Designing a minibinder against a putative bacterial monooxygenase

The target was a putative bacterial monooxygenase, possibly a single domain of it, and the binder was a 79-residue miniprotein.

Target sequence: MAREKHFDVIVIGGGQSGLAVGYYLRRTGLSYVILDDQEKAGGAWLQTWDSLKLFSPAEHSSLPGWVMPKDTEEYPRKDHVIQYLKDYEVRYKLPIERPVSVMGVQKHQQLFTLETSRGEYSSKAAGQCNRHMEKSLYS

Starting binder: MRSRSGIARLRAEFRSRDGFTPFWRFELYFNFSGENPEESDRRLRLVFRVLRRVVRLPSRIARRSGLDVPITLEIEIER

Computed backbone of the complex, before any changes:
Amino acid sequence: MAREKHFDVIVIGGGQSGLAVGYYLRRTGLSYVILDDQEKAGGAWLQTWDSLKLFSPAEHSSLPGWVMPKDTEEYPRKDHVIQYLKDYEVRYKLPIERPVSVMGVQKHQQLFTLETSRGEYSSKAAGQCNRHMEKSLYS
Amino acid sequence: MRSRSGIARLRAEFRSRDGFTPFWRFELYFNFSGENPEESDRRLRLVFRVLRRVVRLPSRIARRSGLDVPITLEIEIER
Repeated sequence: MAREKHFDVIVIGGGQSGLAVGYYLRRTGLSYVILDDQEKAGGAWLQTWDSLKLFSPAEHSSLPGWVMPKDTEEYPRKDHVIQYLKDYEVRYKLPIERPVSVMGVQKHQQLFTLETSRGEYSSKAAGQCNRHMEKSLYS
Repeated sequence: MRSRSGIARLRAEFRSRDGFTPFWRFELYFNFSGENPEESDRRLRLVFRVLRRVVRLPSRIARRSGLDVPITLEIEIER
């Protein structure tokens, strides 16, 4: 029920580039979350007109790790791209929280605190779980 | 102690003669504070490697599609 709110890395934006960031972060061992203010997957594609379909064949618009499946038409339609992005999130189990709007960011010392529609998120070292070992690691 | 936090912002806008394509945009906040400088440096290098890989994607897509796209990646490290 309670969701983790402390991460090494916090990414804002769940469109194509945010998903790509998430893909590469998977293998780093860093804790992270992607916060997106849209109600569903699709990023900026959700805001485009329905006839937009065409700047390249599907394979040319692929995110890392998975070639976009070919659409029934030569150039992918808007809905096909949106479905690909949704499937991409599922395929790589990206830690996306949606909808979450970031309303402010405060910095105190090295800590970033994000004020959001779902409460406060922080980027901090304490989320790295090293604190229960601190009594033995100081020199 | 060296700075262990920062912000990265990426924006790319694909444009064609006859239309508008979606913005690629994210902000990324990171913080690796702790007492072990080697681990903090290693984590910074991991983040920079991720950013280098991601920043090349809009260029690759634009080039394969015959589009030109301005790309901005700004990184601000807290001192």

The site included a target strand running through Ile10 and Ile12, which paired with the binder's second strand. The binder's helix lay across target Val21, Tyr24 and Leu25, and further contacts reached Trp45, Phe55 and Phe112. All structures and binding effects described here were inferred by computation, not observed. A script chose the swaps, all of them in the binder.

Trial 1. Leu10Tyr with Phe23Met was computed to be strongly unfavorable relative to the starting design. No reliable binding pose emerged. Leu10, in the first strand, had made no lasting target contact, and Phe23, in the second, had only grazed target Ala44. The contacts did not explain the result, though a disturbed binder fold was possible.

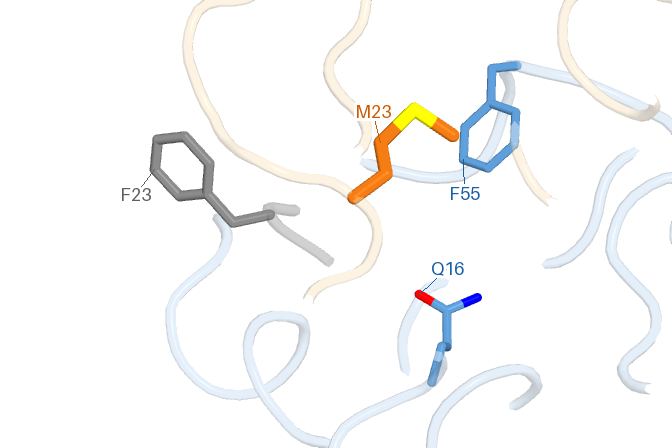
Phe23Met overlaid on the earlier pose near target Gln16 and Phe55, with the old side chain gray, the new one orange and target residues blue. Throughout, dashed lines are the polar contacts of just the one model drawn; the text goes by what most predictions agree on, which may be fewer bonds.

Trial 2. With Arg4Val and Asn31Arg, predicted affinity decreased sharply. Position 4 had no stable contact either way. Second-strand Asn31 had paired with the backbone of target Asp8 and hydrogen-bonded to the backbones of Gln110 and Ser123. Arg31 instead leaned on target Phe112 in a shifted pose, and binder Ile7 lost that ring. The long, charged side chain may have suited this end of the pairing poorly.

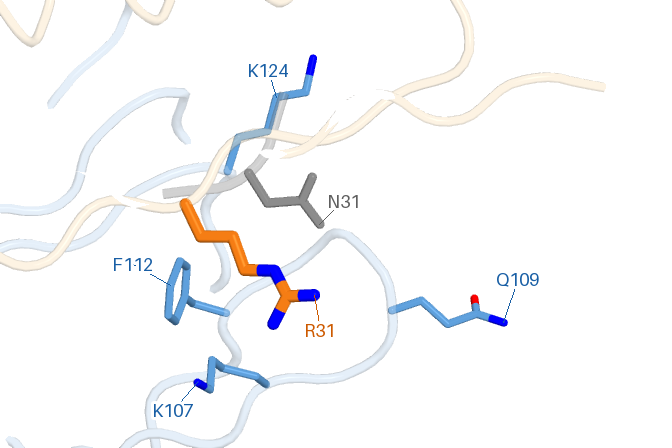
Asn31Arg near target Lys107, Gln109, Phe112 and Lys124, with the old binder overlaid on the new pose.

Trial 3. Phe20Leu and Leu57Arg brought a large decrease in predicted affinity, and the binder could not be placed with confidence. Second-strand Phe20 had rested on target Trp49, and helix residue Leu57 on target Pro64. Shrinking one nonpolar contact and putting a charge into the other could each have contributed.

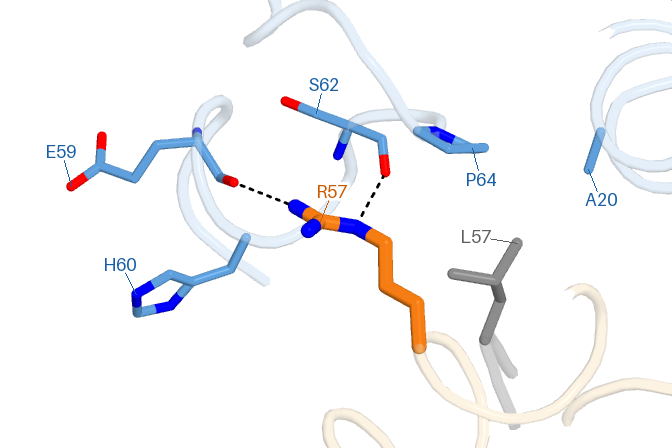
Leu57Arg near target Ala20, Glu59, His60, Ser62 and Pro64.

Trial 4. The combination of Arg4Asn, Ser5Asn and Leu28Thr was computed to be highly unfavorable. It left no dependable pose. In the first strand, Arg4 had lacked a stable contact, while Ser5 had hydrogen-bonded to the backbone of target Gln110. Second-strand Leu28 had covered target Val9 and Val11, which a shorter, more polar threonine would probably do less well.

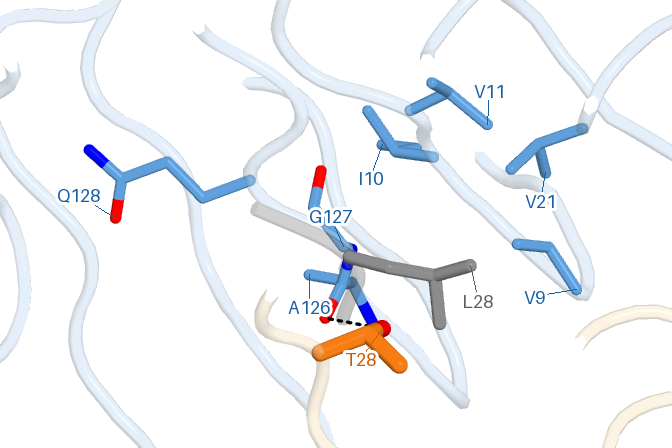
Leu28Thr near target Val9, Ile10, Val11, Val21 and Ala126 to Gln128.

Trial 5. After Tyr29Leu, Asn31Leu and Glu78Tyr, predicted affinity decreased steeply, and the pose became uncertain. Second-strand Tyr29 had paired with target Ile10 and spread its ring over Ile12, Val105, Phe112 and Leu114. Leucine offered less surface for that patch. The other swaps removed Asn31's polar side chain and the salt bridge from loop residue Glu78 to target Lys107, so the cause could not be narrowed down.

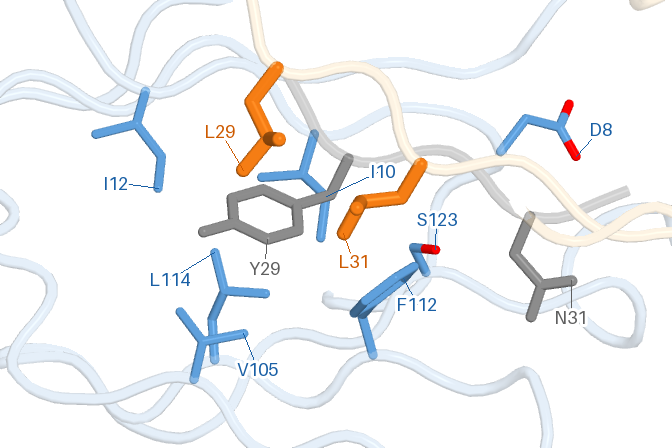
Asn31Leu and Tyr29Leu overlaid on the earlier pose near target Asp8, Ile10, Ile12, Val105, Phe112, Leu114 and Ser123.

Trial 6. Phe32Tyr, Leu46Arg and Arg53Gln together were computed to be very unfavorable. No convincing complex formed in the model. Phe32, on the second strand, had lain against target Asp8, Val9 and Leu30. On the helix, Leu46 had met target Thr28, and Arg53 had rested on Tyr24. Adding a hydroxyl and a charge near this largely nonpolar surface may have been costly.

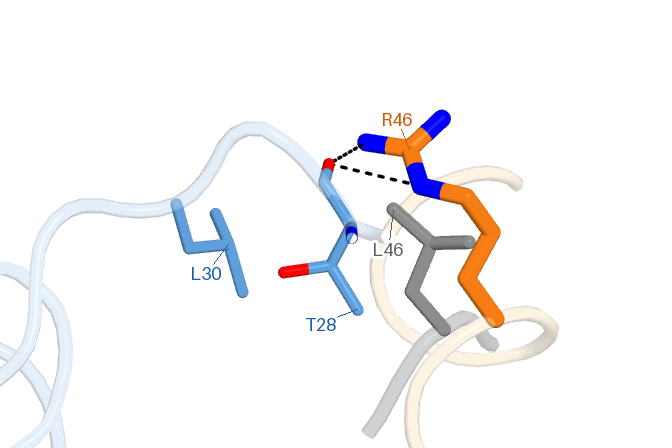
Leu46Arg near target Thr28 and Leu30.

Trial 7. Predicted affinity decreased with Phe30Tyr, Ile61Trp and Leu67Lys. On the helix, Trp61 kept the contact with target Ser61 and added a hydrogen bond to the backbone of His60, but loop residue Lys67 lost leucine's contact with target Phe55. Position 30 went from brushing the area around target Asp8 and Val9 to lying on Lys124 and Ala125. The pose shifted, and binder Glu27 paired with target Gln128 instead of Ile12. The new bonds apparently did not repay the loss of the original pairing.

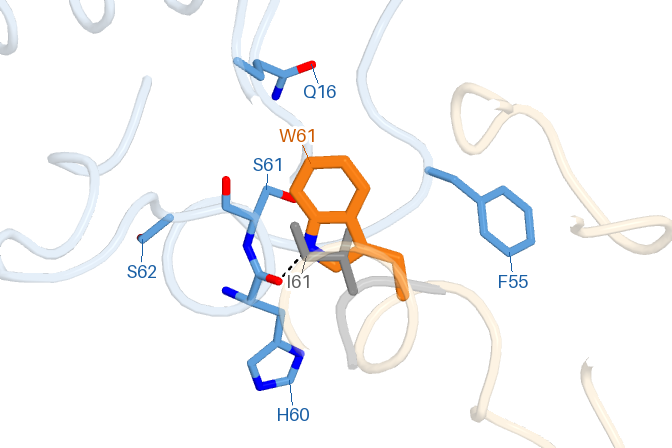
Ile61Trp near target Gln16, Phe55, His60, Ser61 and Ser62.

Trial 8. Pro22Met, Glu27Thr and Asn31Tyr, all in the second strand, were computed to be favorable, and this became the best design so far. Met22 kept proline's contact with target Trp45 and added Ala44. Thr27 preserved the backbone bond to target Ile12, and threonine generally suits strands. Tyr31 gave up asparagine's hydrogen bonds to target Gln110 and Ser123 but stayed paired with Asp8 and lay against Gln110, Leu111 and Ser123. Broader packing on an intact pairing was a plausible explanation, though no swap could be credited alone.

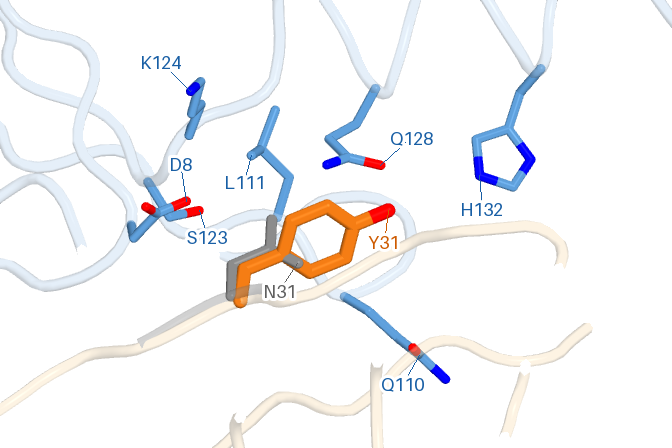
Asn31Tyr near target Asp8, Gln110, Leu111, Ser123, Lys124, Gln128 and His132.

Trial 9. When Ser16Asn and Pro70Arg were added, predicted affinity increased again, and both were carried forward into the best design so far. First-strand Asn16 only skimmed target Phe55, which serine had contacted more firmly, and third-strand position 70 had no lasting contact before or after. Elsewhere, binder Phe26 and Phe32 gained contacts with target Val11 and Val9, respectively, while binder Phe20 left target Trp49. The swapped residues' own contacts did not explain the gain, which may have been indirect.

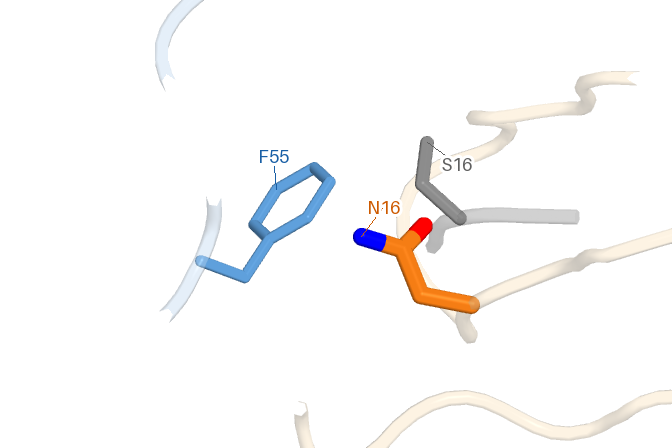
Ser16Asn beside target Phe55.

Trial 10. Phe23Thr, Trp24Tyr and Pro58Asn left predicted affinity about level with the best design so far, and were not kept. Thr23 grazed target Ala44 as phenylalanine had. Its neighbor Tyr24 kept target Gln16, traded Ser17 for Ala44 and hydrogen-bonded to Trp45. On the helix, Asn58 made a new hydrogen bond to target Ser17. Such bonds may do little more than replace bonds to water.

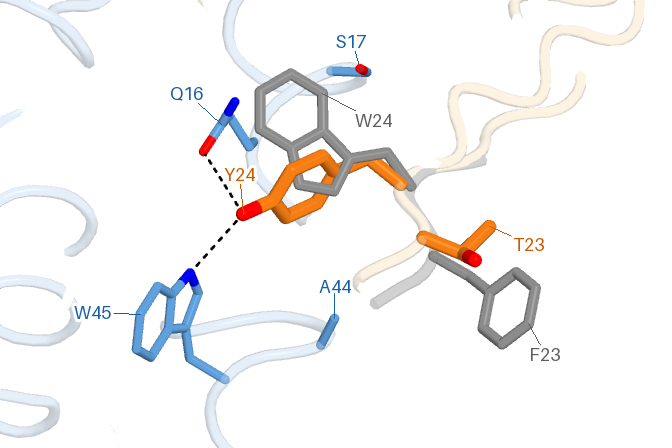
Trp24Tyr and Phe23Thr near target Gln16, Ser17, Ala44 and Trp45.

Trial 11. The set Phe30Tyr, Gly34Leu and Arg53Leu was computed to be strongly unfavorable. The model found no trustworthy pose. Phe30 had only brushed target Asp8, Val9 and Phe112, loop residue Gly34 had made no lasting contact, and Arg53 had lain on target Tyr24. Losing that contact or a flexible glycine might have mattered, as might the Tyr30 shared with trial 7.

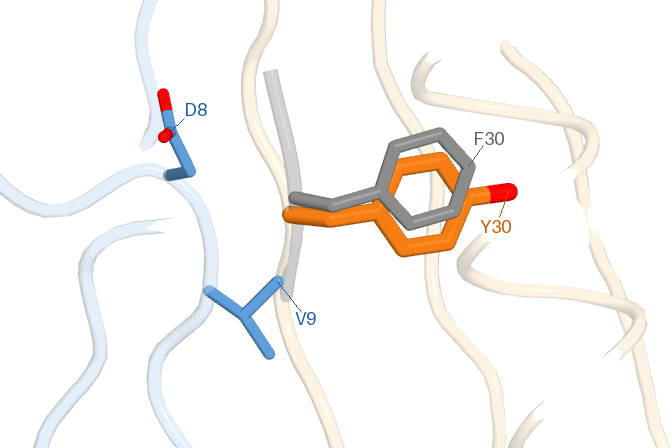
Phe30Tyr near target Asp8 and Val9.

Trial 12. Arg17Pro, Phe23Thr and Pro58Asn were computed to be roughly neutral, so the best design so far stood. Loop position 17 had no stable contact in either form, and Thr23 again just reached target Ala44. Asn58 once more hydrogen-bonded to target Ser17, while binder Trp24 lost its contact there, so the changes may have offset each other.

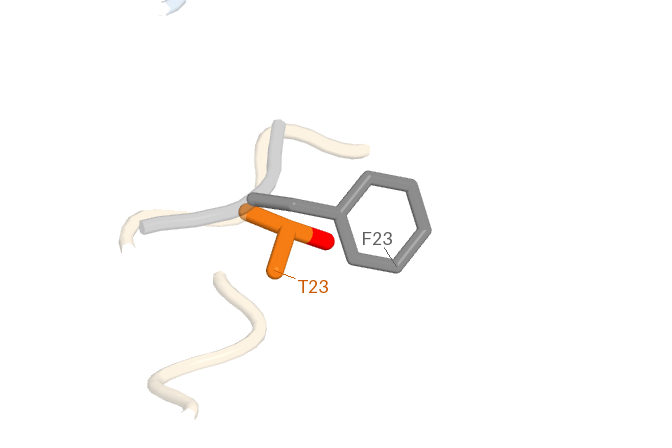
Phe23Thr, with no target residue close enough to be drawn.

Trial 13. Predicted affinity hardly moved with Arg4Val, Arg15Glu and Phe20Asp, which were not retained. Val4 skimmed target Gln110, and first-strand position 15 still lacked a stable contact. Phe20 had been resting on target Leu52 and Phe55, whereas Asp20 met Trp49 and Leu52. A ring therefore seemed dispensable here. Set beside trials 2 and 3, this pointed tentatively to Asn31Arg and Leu57Arg as the costlier swaps there.

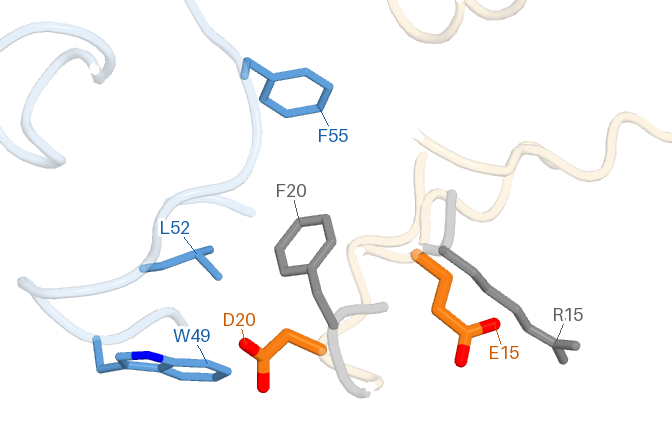
Phe20Asp and Arg15Glu near target Trp49, Leu52 and Phe55.

Trial 14. For Leu28Glu with Val50Glu, predicted affinity decreased greatly, and no reliable pose remained. Leu28 had covered target Val9 and Val11, and helix residue Val50 had fitted against target Val21, Tyr24 and Leu25. Burying carboxylates on these hydrophobic surfaces would strip them of water without offering a counter-charge, a likely reason for the loss.

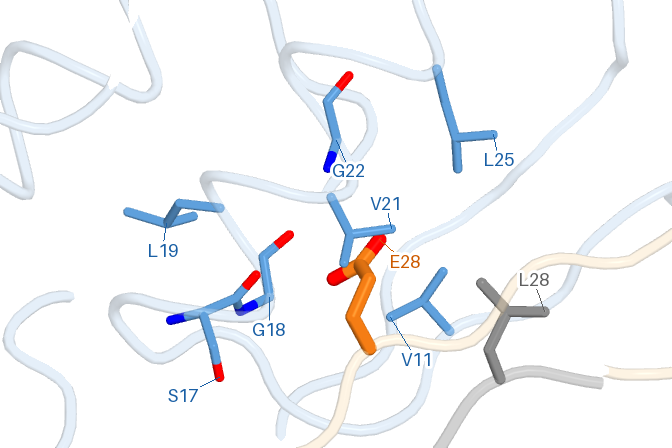
Leu28Glu overlaid on the earlier pose near target Val11, Ser17, Gly18, Leu19, Val21, Gly22 and Leu25.

Trial 15. Pairing Tyr29Glu with Phe30Tyr was computed to be markedly unfavorable. Glu29 formed a salt bridge with target Lys107 and still touched Phe112, but left Ile12, Val105 and Leu114 and paired with Ala126 instead of Ile10. Tyr30 settled on target Ala125. As in trial 7, which shared Tyr30, the strand moved toward the target's C-terminal stretch. The salt bridge seemed a poor exchange for the aromatic packing and original pairing.

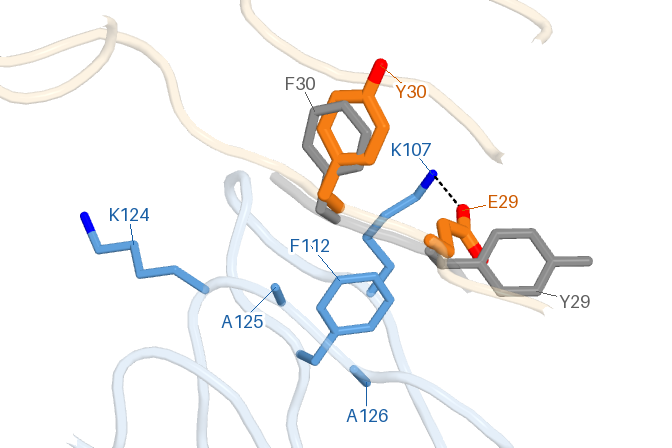
Tyr29Glu and Phe30Tyr near target Lys107, Phe112, Lys124, Ala125 and Ala126, with the old binder overlaid on the new pose.

Trial 16. Phe20Asp, Trp24Tyr and Thr72Asp produced a decrease in predicted affinity. Asp20 touched target Trp49 in place of Leu52 and Phe55, Tyr24 kept Gln16 but lost Ser17, and binder Phe26 lost target Val11. Third-strand position 72 had no lasting contact either way. The first two swaps had each appeared in a neutral trial, so their combination, or an effect of Asp72 on the fold, may have been responsible.

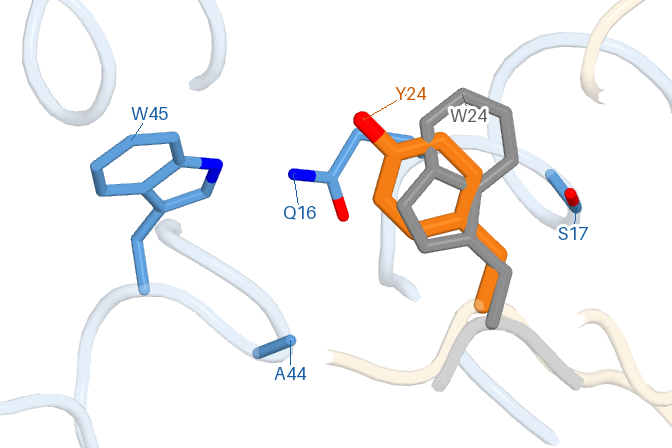
Trp24Tyr near target Gln16, Ser17, Ala44 and Trp45.

The best design overall came from trial 9 and carried Ser16Asn, Pro22Met, Glu27Thr, Asn31Tyr and Pro70Arg. Its predicted affinity was far above that of the start, and its interface was modelled with confidence.

Final binder: MRSRSGIARLRAEFRNRDGFTMFWRFTLYFYFSGENPEESDRRLRLVFRVLRRVVRLPSRIARRSGLDVRITLEIEIER

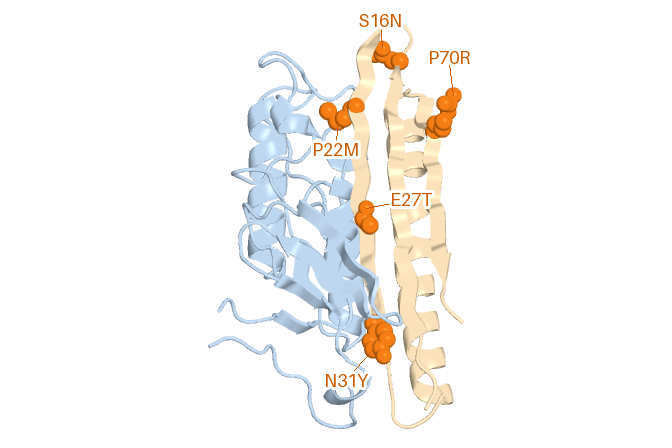
The whole final complex, with the target pale blue, the binder pale orange and side chains that differ from the start as orange spheres.

Every trial combined swaps, so preferences at single positions remained inferences. The predictions favored a strand whose positions 27, 29 and 31 paired with the backbones of target Ile12, Ile10 and Asp8. Along it they favored hydrophobic Leu28 on target Val9 and Val11, aromatic Tyr29 on the patch around target Phe112, and phenylalanines at 26 and 32. Met22, Thr27 and Tyr31 were favored as a group.

Off that strand, the favored design kept nonpolar Leu46, Val50, Leu57 and Leu67 against target Thr28, Val21, Pro64 and Phe55, respectively, and long-chained Arg53 on target Tyr24. Its salt bridges ran from binder Arg43 to target Asp8 and from binder Glu78 to target Lys107. Binder positions 4, 20, 23 and 58 tolerated change in some combinations. The predictions argued against charged or polar replacements at the central hydrophobic contacts, tyrosine at 30, arginine at 31, and new polar bonds gained at the cost of the original strand pairing.